# Antibody mutations at the Ribonuclease 3 DRBM interface

The target was the DRBM domain of Ribonuclease 3 from Azobacteroides pseudotrichonymphae genomovar. CFP2.

Target sequence: NFKSKLFEWCQKHKILLQFQTLENFTDNNRNVVFQIQALLNNHIAGIGIGYSKRESQQHASQMTWRKIRT

Starting antibody Fv, numbered sequentially along each chain: VH: QVQLQESGPGLVKPSQTLSLTCSFSGFSFSSSGVDVGWIRQPSGKGLEWLAHINSKDEKDYNPSLKSRLTISKDTSKNQVSLKITSVTAADTAVYFCAHENSLYQSFDYWGQGTLVTVSS VL: DIQMTQSTSSLSASVGDRVTITCRASQSIYFLLNWYQQKPGKAVKLLIYYFDDLQSGVPSRFSGSGSGTDYTLTISSLQQEDFATYFCQQGRSLPLTFGQGTKLEIK

Structure prediction before any mutation:
Amino acid sequence: NFKSKLFEWCQKHKILLQFQTLENFTDNNRNVVFQIQALLNNHIAGIGIGYSKRESQQHASQMTWRKIRT
Amino acid sequence: QVQLQESGPGLVKPSQTLSLTCSFSGFSFSSSGVDVGWIRQPSGKGLEWLAHINSKDEKDYNPSLKSRLTISKDTSKNQVSLKITSVTAADTAVYFCAHENSLYQSFDYWGQGTLVTVSS
Amino acid sequence: DIQMTQSTSSLSASVGDRVTITCRASQSIYFLLNWYQQKPGKAVKLLIYYFDDLQSGVPSRFSGSGSGTDYTLTISSLQQEDFATYFCQQGRSLPLTFGQGTKLEIK
């Protein structure tokens, strides 16, 4: 779980992790799509998209984690 | 392995209807989040999205051509068709069909394209 | 309609160069920006989706960046097979629209 992994890493390194919901929209199948950005100490570190807030936070966390570990 | 192939008439006279067929394999409409779309490219020019259709038979058309376009599918044959009525020389282009991801609205896999020339 | 502009229609570069191709949207597209490669006689190939996600099978020398209205495709060390035309495309709203393309040529 990338969200949990990112949260634990941020706690260890004393970094403030926040998620901010961006504007919603609909896809080709008329499903609501959520976008969420992850902020580390108020800086945008990753952004994710999905069919729920939970899924979008996971994607944003995965993208943030990729940047941290490279 | 995802594959798509366009077929069409090659040459069409002005005012006639252009009919195109996309045959595909390696995916089906039974999966949610999968669309098939049509894109065209006039010689030496950019790409223009025309239409797409999803598994629920929901369709969207480029408004610049909407009154002339009809997209349809035959799920049992893994085919998608596009018709363009009242063609002119401006419709001369290479026509592509493509597998489309509904979430990103990206065209993940494309056919090779088929050239259609509108000429008197 | 969201207009996509690639300010450079043609670029010349040499093998090994770092190349940057830019794309600007007429309004915010919220990271829903995809990049494609087109070579004569070959199918169009998706390179990058959702502004910086690499499509499976695409070499790691390709990368994307950007936000809001301004996005870039970067090739970190140009290879012989990378000479092609590159298109951006927004996936935020219908009609889906493409940039006019940037042709990358041998210097």

All structures and binding outcomes here were predicted by a model, not measured.

## 1. Light Y50W and D52E

Light Y50 hydrogen-bonded to target Q35 and lay against I47, G48, I49 and H59, while light D52 formed a salt bridge and a backbone hydrogen bond with target R66. The double mutant ranked worse, so the starting design remained the baseline. The model could not place it reliably, leaving the cause unclear.

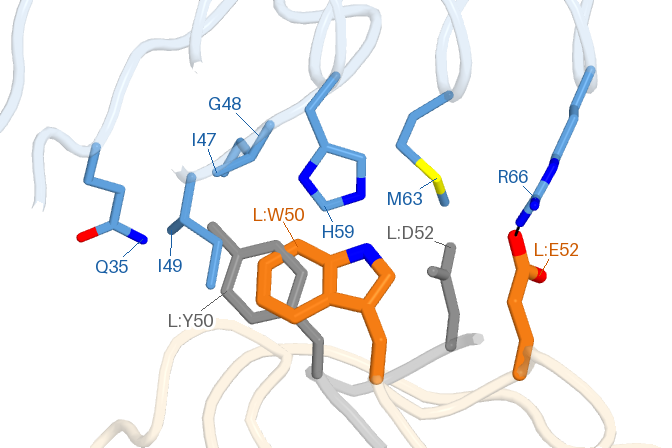
Light Y50W and D52E near target Q35, I49 and R66, with old side chains gray, new ones orange and target residues blue. These views use one predicted model apiece and draw its polar contacts as dashes; the discussion ignores those that don't recur across predictions.

## 2. Heavy D60Q

Heavy D60 formed a salt bridge with target R30. Glutamine left predicted binding essentially unchanged and was not kept. It gave up the bridge and only grazed target N28, suggesting that this charge pair contributed little.

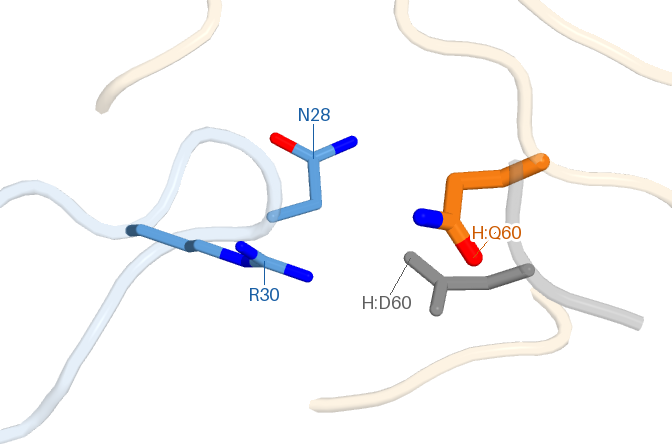
Heavy D60Q beside target N28 and R30.

## 3. Heavy D35I

Heavy D35, in CDR-H1, touched and hydrogen-bonded to N28 in a target loop. Isoleucine was predicted to improve binding greatly, and this mutant became the baseline.

The new side chain rested against target N28 and N29. Nearby, heavy G33 and K56 gained hydrogen bonds to N29, and heavy E58 met target R30. Burying a charge is costly, so removing the aspartate may have let this neutral stretch of loop settle against the antibody.

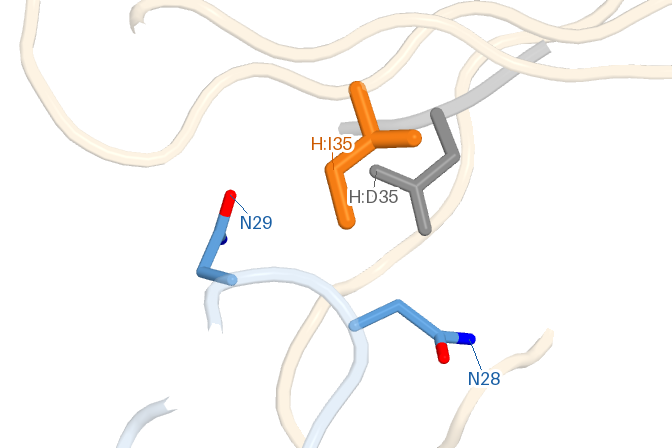
Heavy D35I beside target N28 and N29.

## 4. Light Y50L

Light Y50, in CDR-L2, covered the target strand from I47 to I49, touched H59 and hydrogen-bonded to Q35. With leucine, the design ranked about the same, and the baseline stood. Leucine retained contact with target I47 and I49 while heavy Y104 picked up H59, so neither the ring nor its hydroxyl appeared essential.

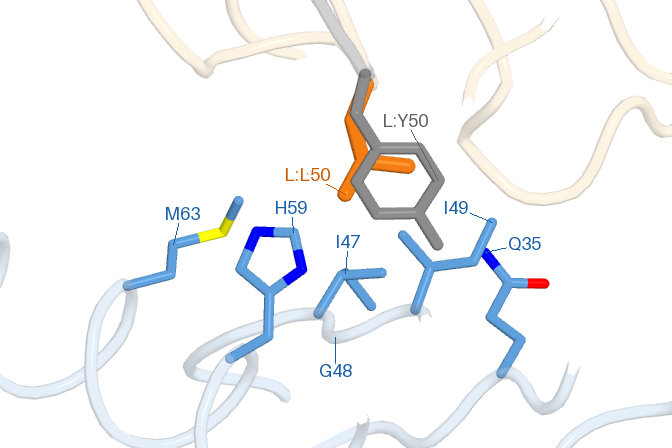
Light Y50L with target Q35, I47, I49 and H59.

## 5. Light Y50N and F51R

Light Y50 and F51 both touched target I47, with the tyrosine extending along the strand. Replacing them was predicted to impair binding, and both aromatics stayed. Asparagine scarcely reached target I49 and H59, while arginine sat near target K67. Lost packing and repulsion between positive charges were both plausible causes.

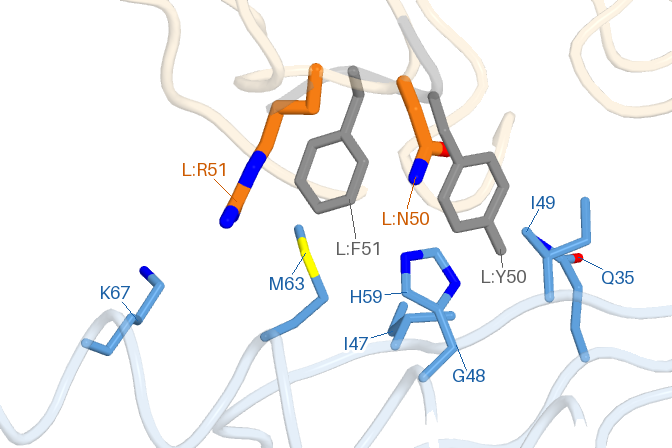
Light Y50N and F51R with target I49, H59 and K67.

## 6. Light Y50F and F51Y

These mutations removed the hydroxyl linking light Y50 to target Q35 and added one to light F51, which touched target I47. The ranking hardly moved, and the baseline was retained. Phenylalanine still covered the strand and target H59, while the new tyrosine met target M63. Preserved packing probably sufficed.

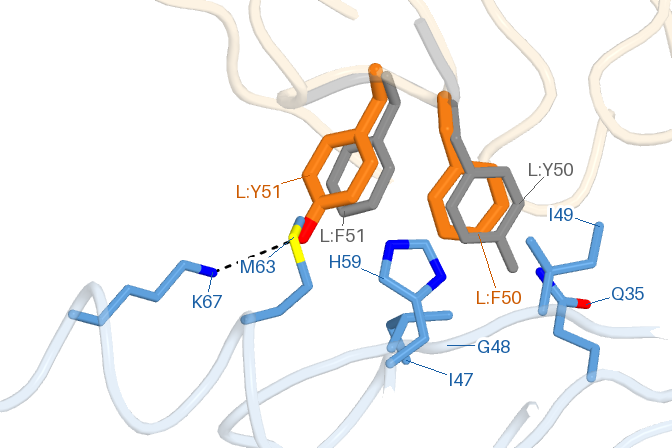
Light Y50F and F51Y with target I47, H59 and M63.

## 7. Heavy I35N and light D53E

Heavy I35 lay against target N28 and N29. Light D53 hydrogen-bonded to H59, touched M63 and paired with R66 on a target helix. Predicted binding held steady, and neither mutation was adopted.

Asparagine hydrogen-bonded to target N28, and glutamate kept the H59 and R66 links. Because asparagine resembles an uncharged aspartate, this hinted that neutrality mattered more than hydrophobicity at heavy 35.

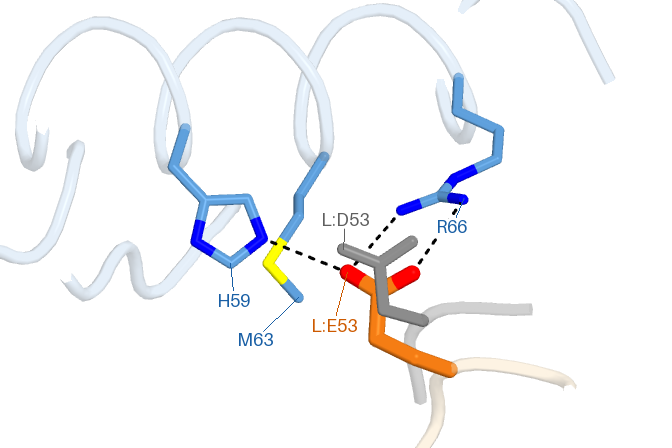
Light D53E beside target H59, M63 and R66.

## 8. Heavy I35A and light D53E

Here heavy I35, against target N28 and N29, shrank to alanine, while light D53 again lengthened beside the helix. The mutant ranked level with the baseline, which stayed. Alanine only brushed N28, but heavy N54 and S102 gained contacts with the target loop, perhaps compensating. Glutamate again held target H59 and R66.

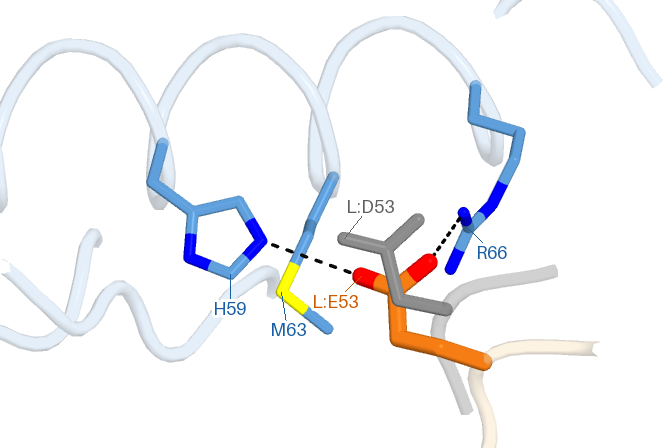
Light D53E with target H59, M63 and R66.

## 9. Light L32M and Y50Q

Light L32 touched target F25, and light Y50 spanned target Q35, H59 and the I47 strand. The pair made little difference to predicted binding and was set aside. Methionine reached target F25 and I49, while glutamine touched I49 and hydrogen-bonded to the I47 backbone. A polar residue seemed acceptable at light 50 if it could reach the strand.

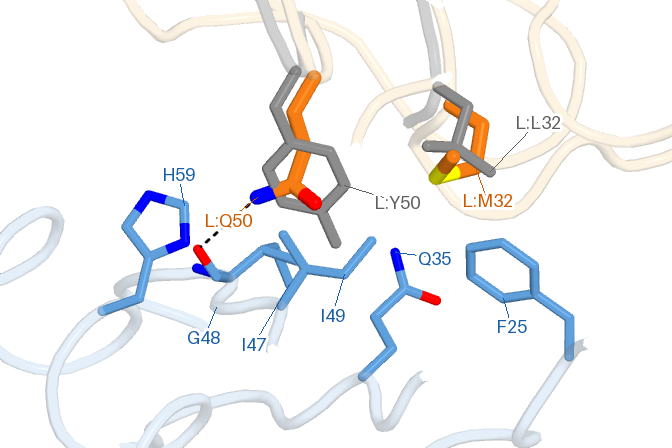
Light L32M and Y50Q with target F25, I47 and I49.

## 10. Heavy D60Y and L103F

Heavy D60 paired with target R30. Heavy L103, in CDR-H3, nestled among target V33, I49, G50 and Y51, making a backbone hydrogen bond to Y51. This mutant ranked far worse and was dropped.

No dependable arrangement of the complex emerged. Since losing the salt bridge had been tolerated earlier, crowding by phenylalanine was a reasonable suspect, though the bulky tyrosine could also have been responsible.

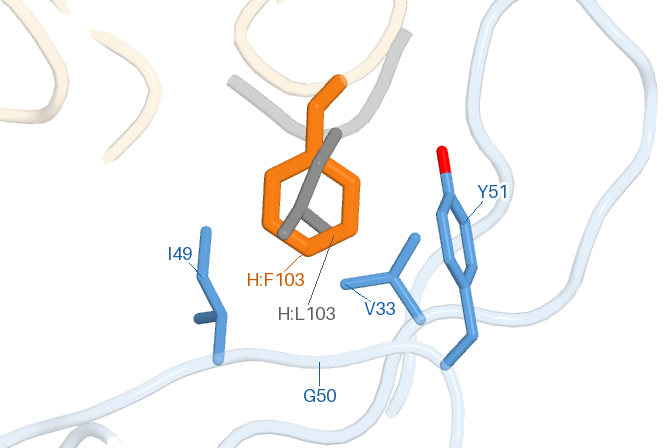
Heavy L103F with target V33, I49, G50 and Y51.

## 11. Light Y30S and D52W

In the baseline, light Y30 made a backbone hydrogen bond to target Q35, and light D52 merely skimmed target M63. Together the mutations were predicted to improve binding, and both were carried forward.

Serine preserved the backbone bond, tryptophan lay against target G46, M63 and K67, and light R92 gained a salt bridge to target E23. The large ring may have covered unused surface, or serine may have made room near E23, but the effects could not be separated.

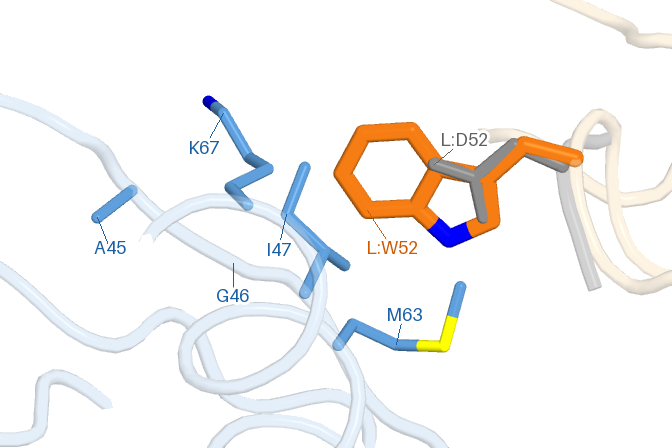
Light D52W with target G46, M63 and K67.

## 12. Heavy G33D and light S30A

Heavy G33 and light S30 made backbone hydrogen bonds to target N29 and Q35, respectively. The mutant ranked worse, leaving the baseline in place. Aspartate kept the N29 bond, but alanine lost the Q35 bond, and light R92 came off target F25. Those losses, or the added charge beside the target loop, may have been to blame.

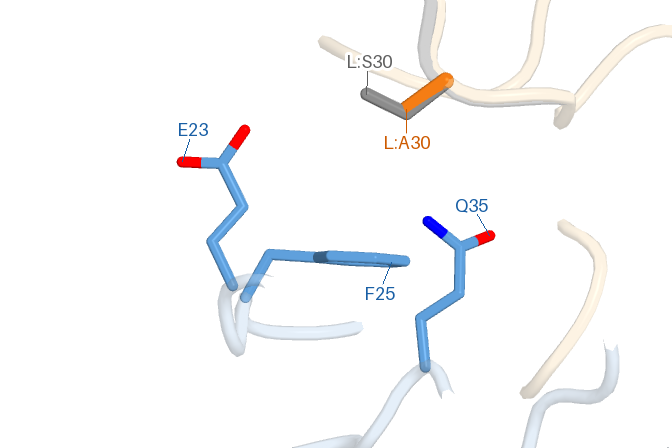
Light S30A near target E23, F25 and Q35.

## 13. Heavy I35Y and light S30I

Larger side chains replaced heavy I35, against target N28 and N29, and light S30, bonded to target Q35. They were predicted to impair binding severely and were discarded.

Tyrosine hydrogen-bonded to target N29, and isoleucine kept the Q35 bond while touching F25. However, heavy G33, H52 and E58 lost contacts with target N29, N28 and R30, suggesting that the tyrosine displaced that segment. A cost from isoleucine could not be excluded.

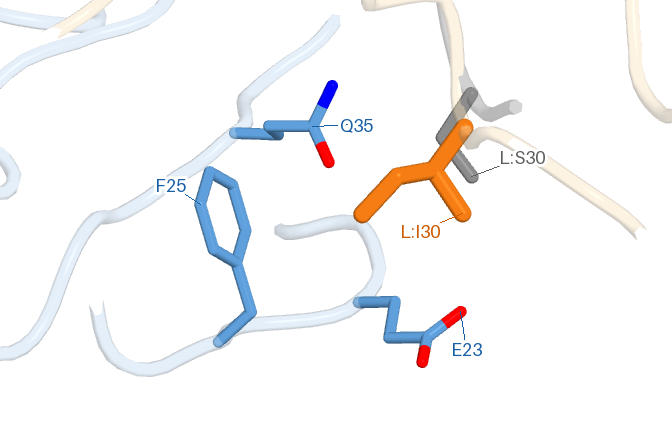
Light S30I near target E23, F25 and Q35.

## 14. Light F31P

Light F31, in CDR-L1, leaned on target I47. Proline ranked far worse, so phenylalanine stayed. Contact with I47 survived, but heavy L103 lost its packing against target G50 and its backbone bond to Y51. Proline restricts the backbone and may have reshaped CDR-L1, shifting the wider interface.

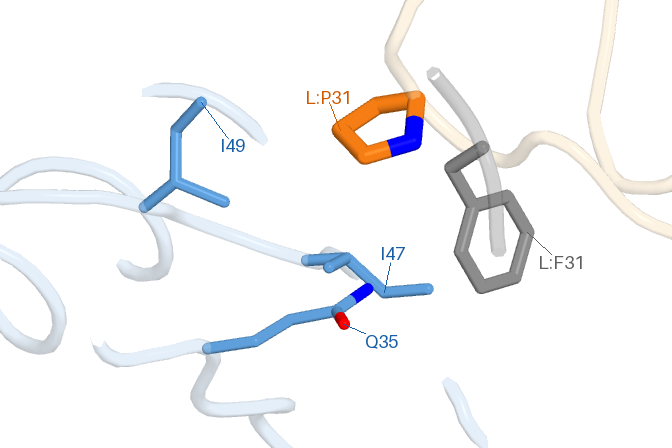
Light F31P with target Q35, I47 and I49.

## 15. Heavy I35V and light D53E

Heavy I35 touched target N28 and N29, while light D53 engaged target H59, M63 and R66. This combination ranked better and became the baseline.

Valine rested on N28, glutamate held H59 and R66, and heavy K59 and Q105 gained backbone-mediated hydrogen bonds with target R30 and N28. Light D53E had brought no gain alongside asparagine or alanine, so valine may have fitted the loop more snugly, although those comparisons used an earlier baseline.

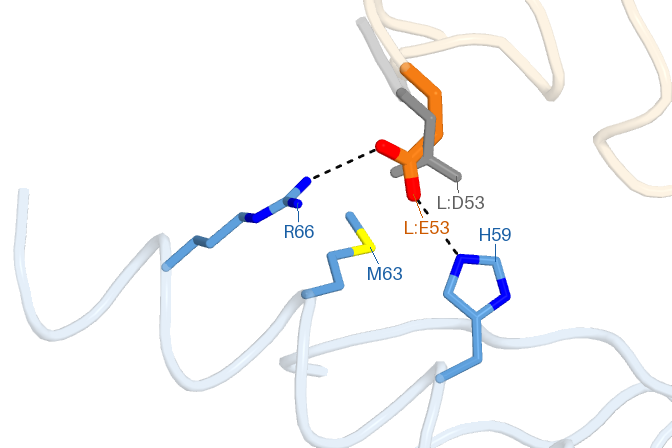
Light D53E near target H59, M63 and R66.

## What this target wants from a binder

Mutant 15 was the best overall, ranking far better than the start with a confidently predicted interface. It carried heavy D35V and light Y30S, D52W and D53E.

Final sequence: VH: QVQLQESGPGLVKPSQTLSLTCSFSGFSFSSSGVVVGWIRQPSGKGLEWLAHINSKDEKDYNPSLKSRLTISKDTSKNQVSLKITSVTAADTAVYFCAHENSLYQSFDYWGQGTLVTVSS VL: DIQMTQSTSSLSASVGDRVTITCRASQSISFLLNWYQQKPGKAVKLLIYYFWELQSGVPSRFSGSGSGTDYTLTISSLQQEDFATYFCQQGRSLPLTFGQGTKLEIK

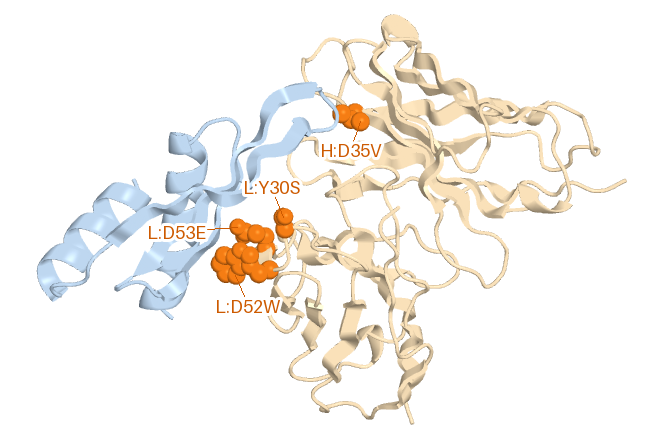
The final complex, with the target pale blue, the binder pale orange and side chains that differ from the start as orange spheres.

At the target's N28 and N29 loop, the predictions favored a compact, uncharged residue such as valine or isoleucine at heavy 35, surrounded by hydrogen-bonding partners at heavy 33, 54, 56, 100 and 105.

Across the target strands, they favored hydrophobic cover from heavy L103 and Y104 and light F31 and L32. Light 50 tolerated tyrosine, phenylalanine, leucine or glutamine. At the edge, light S30 and R92 supplied polar partners for target E23. Along the helix, the preferred combination put tryptophan at light 52 against target M63 and an acid at light 53 beside H59 and R66.

The predictions argued most directly against aspartate at heavy 35 and proline at light 31. Paired mutations also suggested caution with large aromatics at heavy 35, 60 and 103, an acid at heavy 33, tryptophan or asparagine at light 50, and positive charge at light 51 near target K67.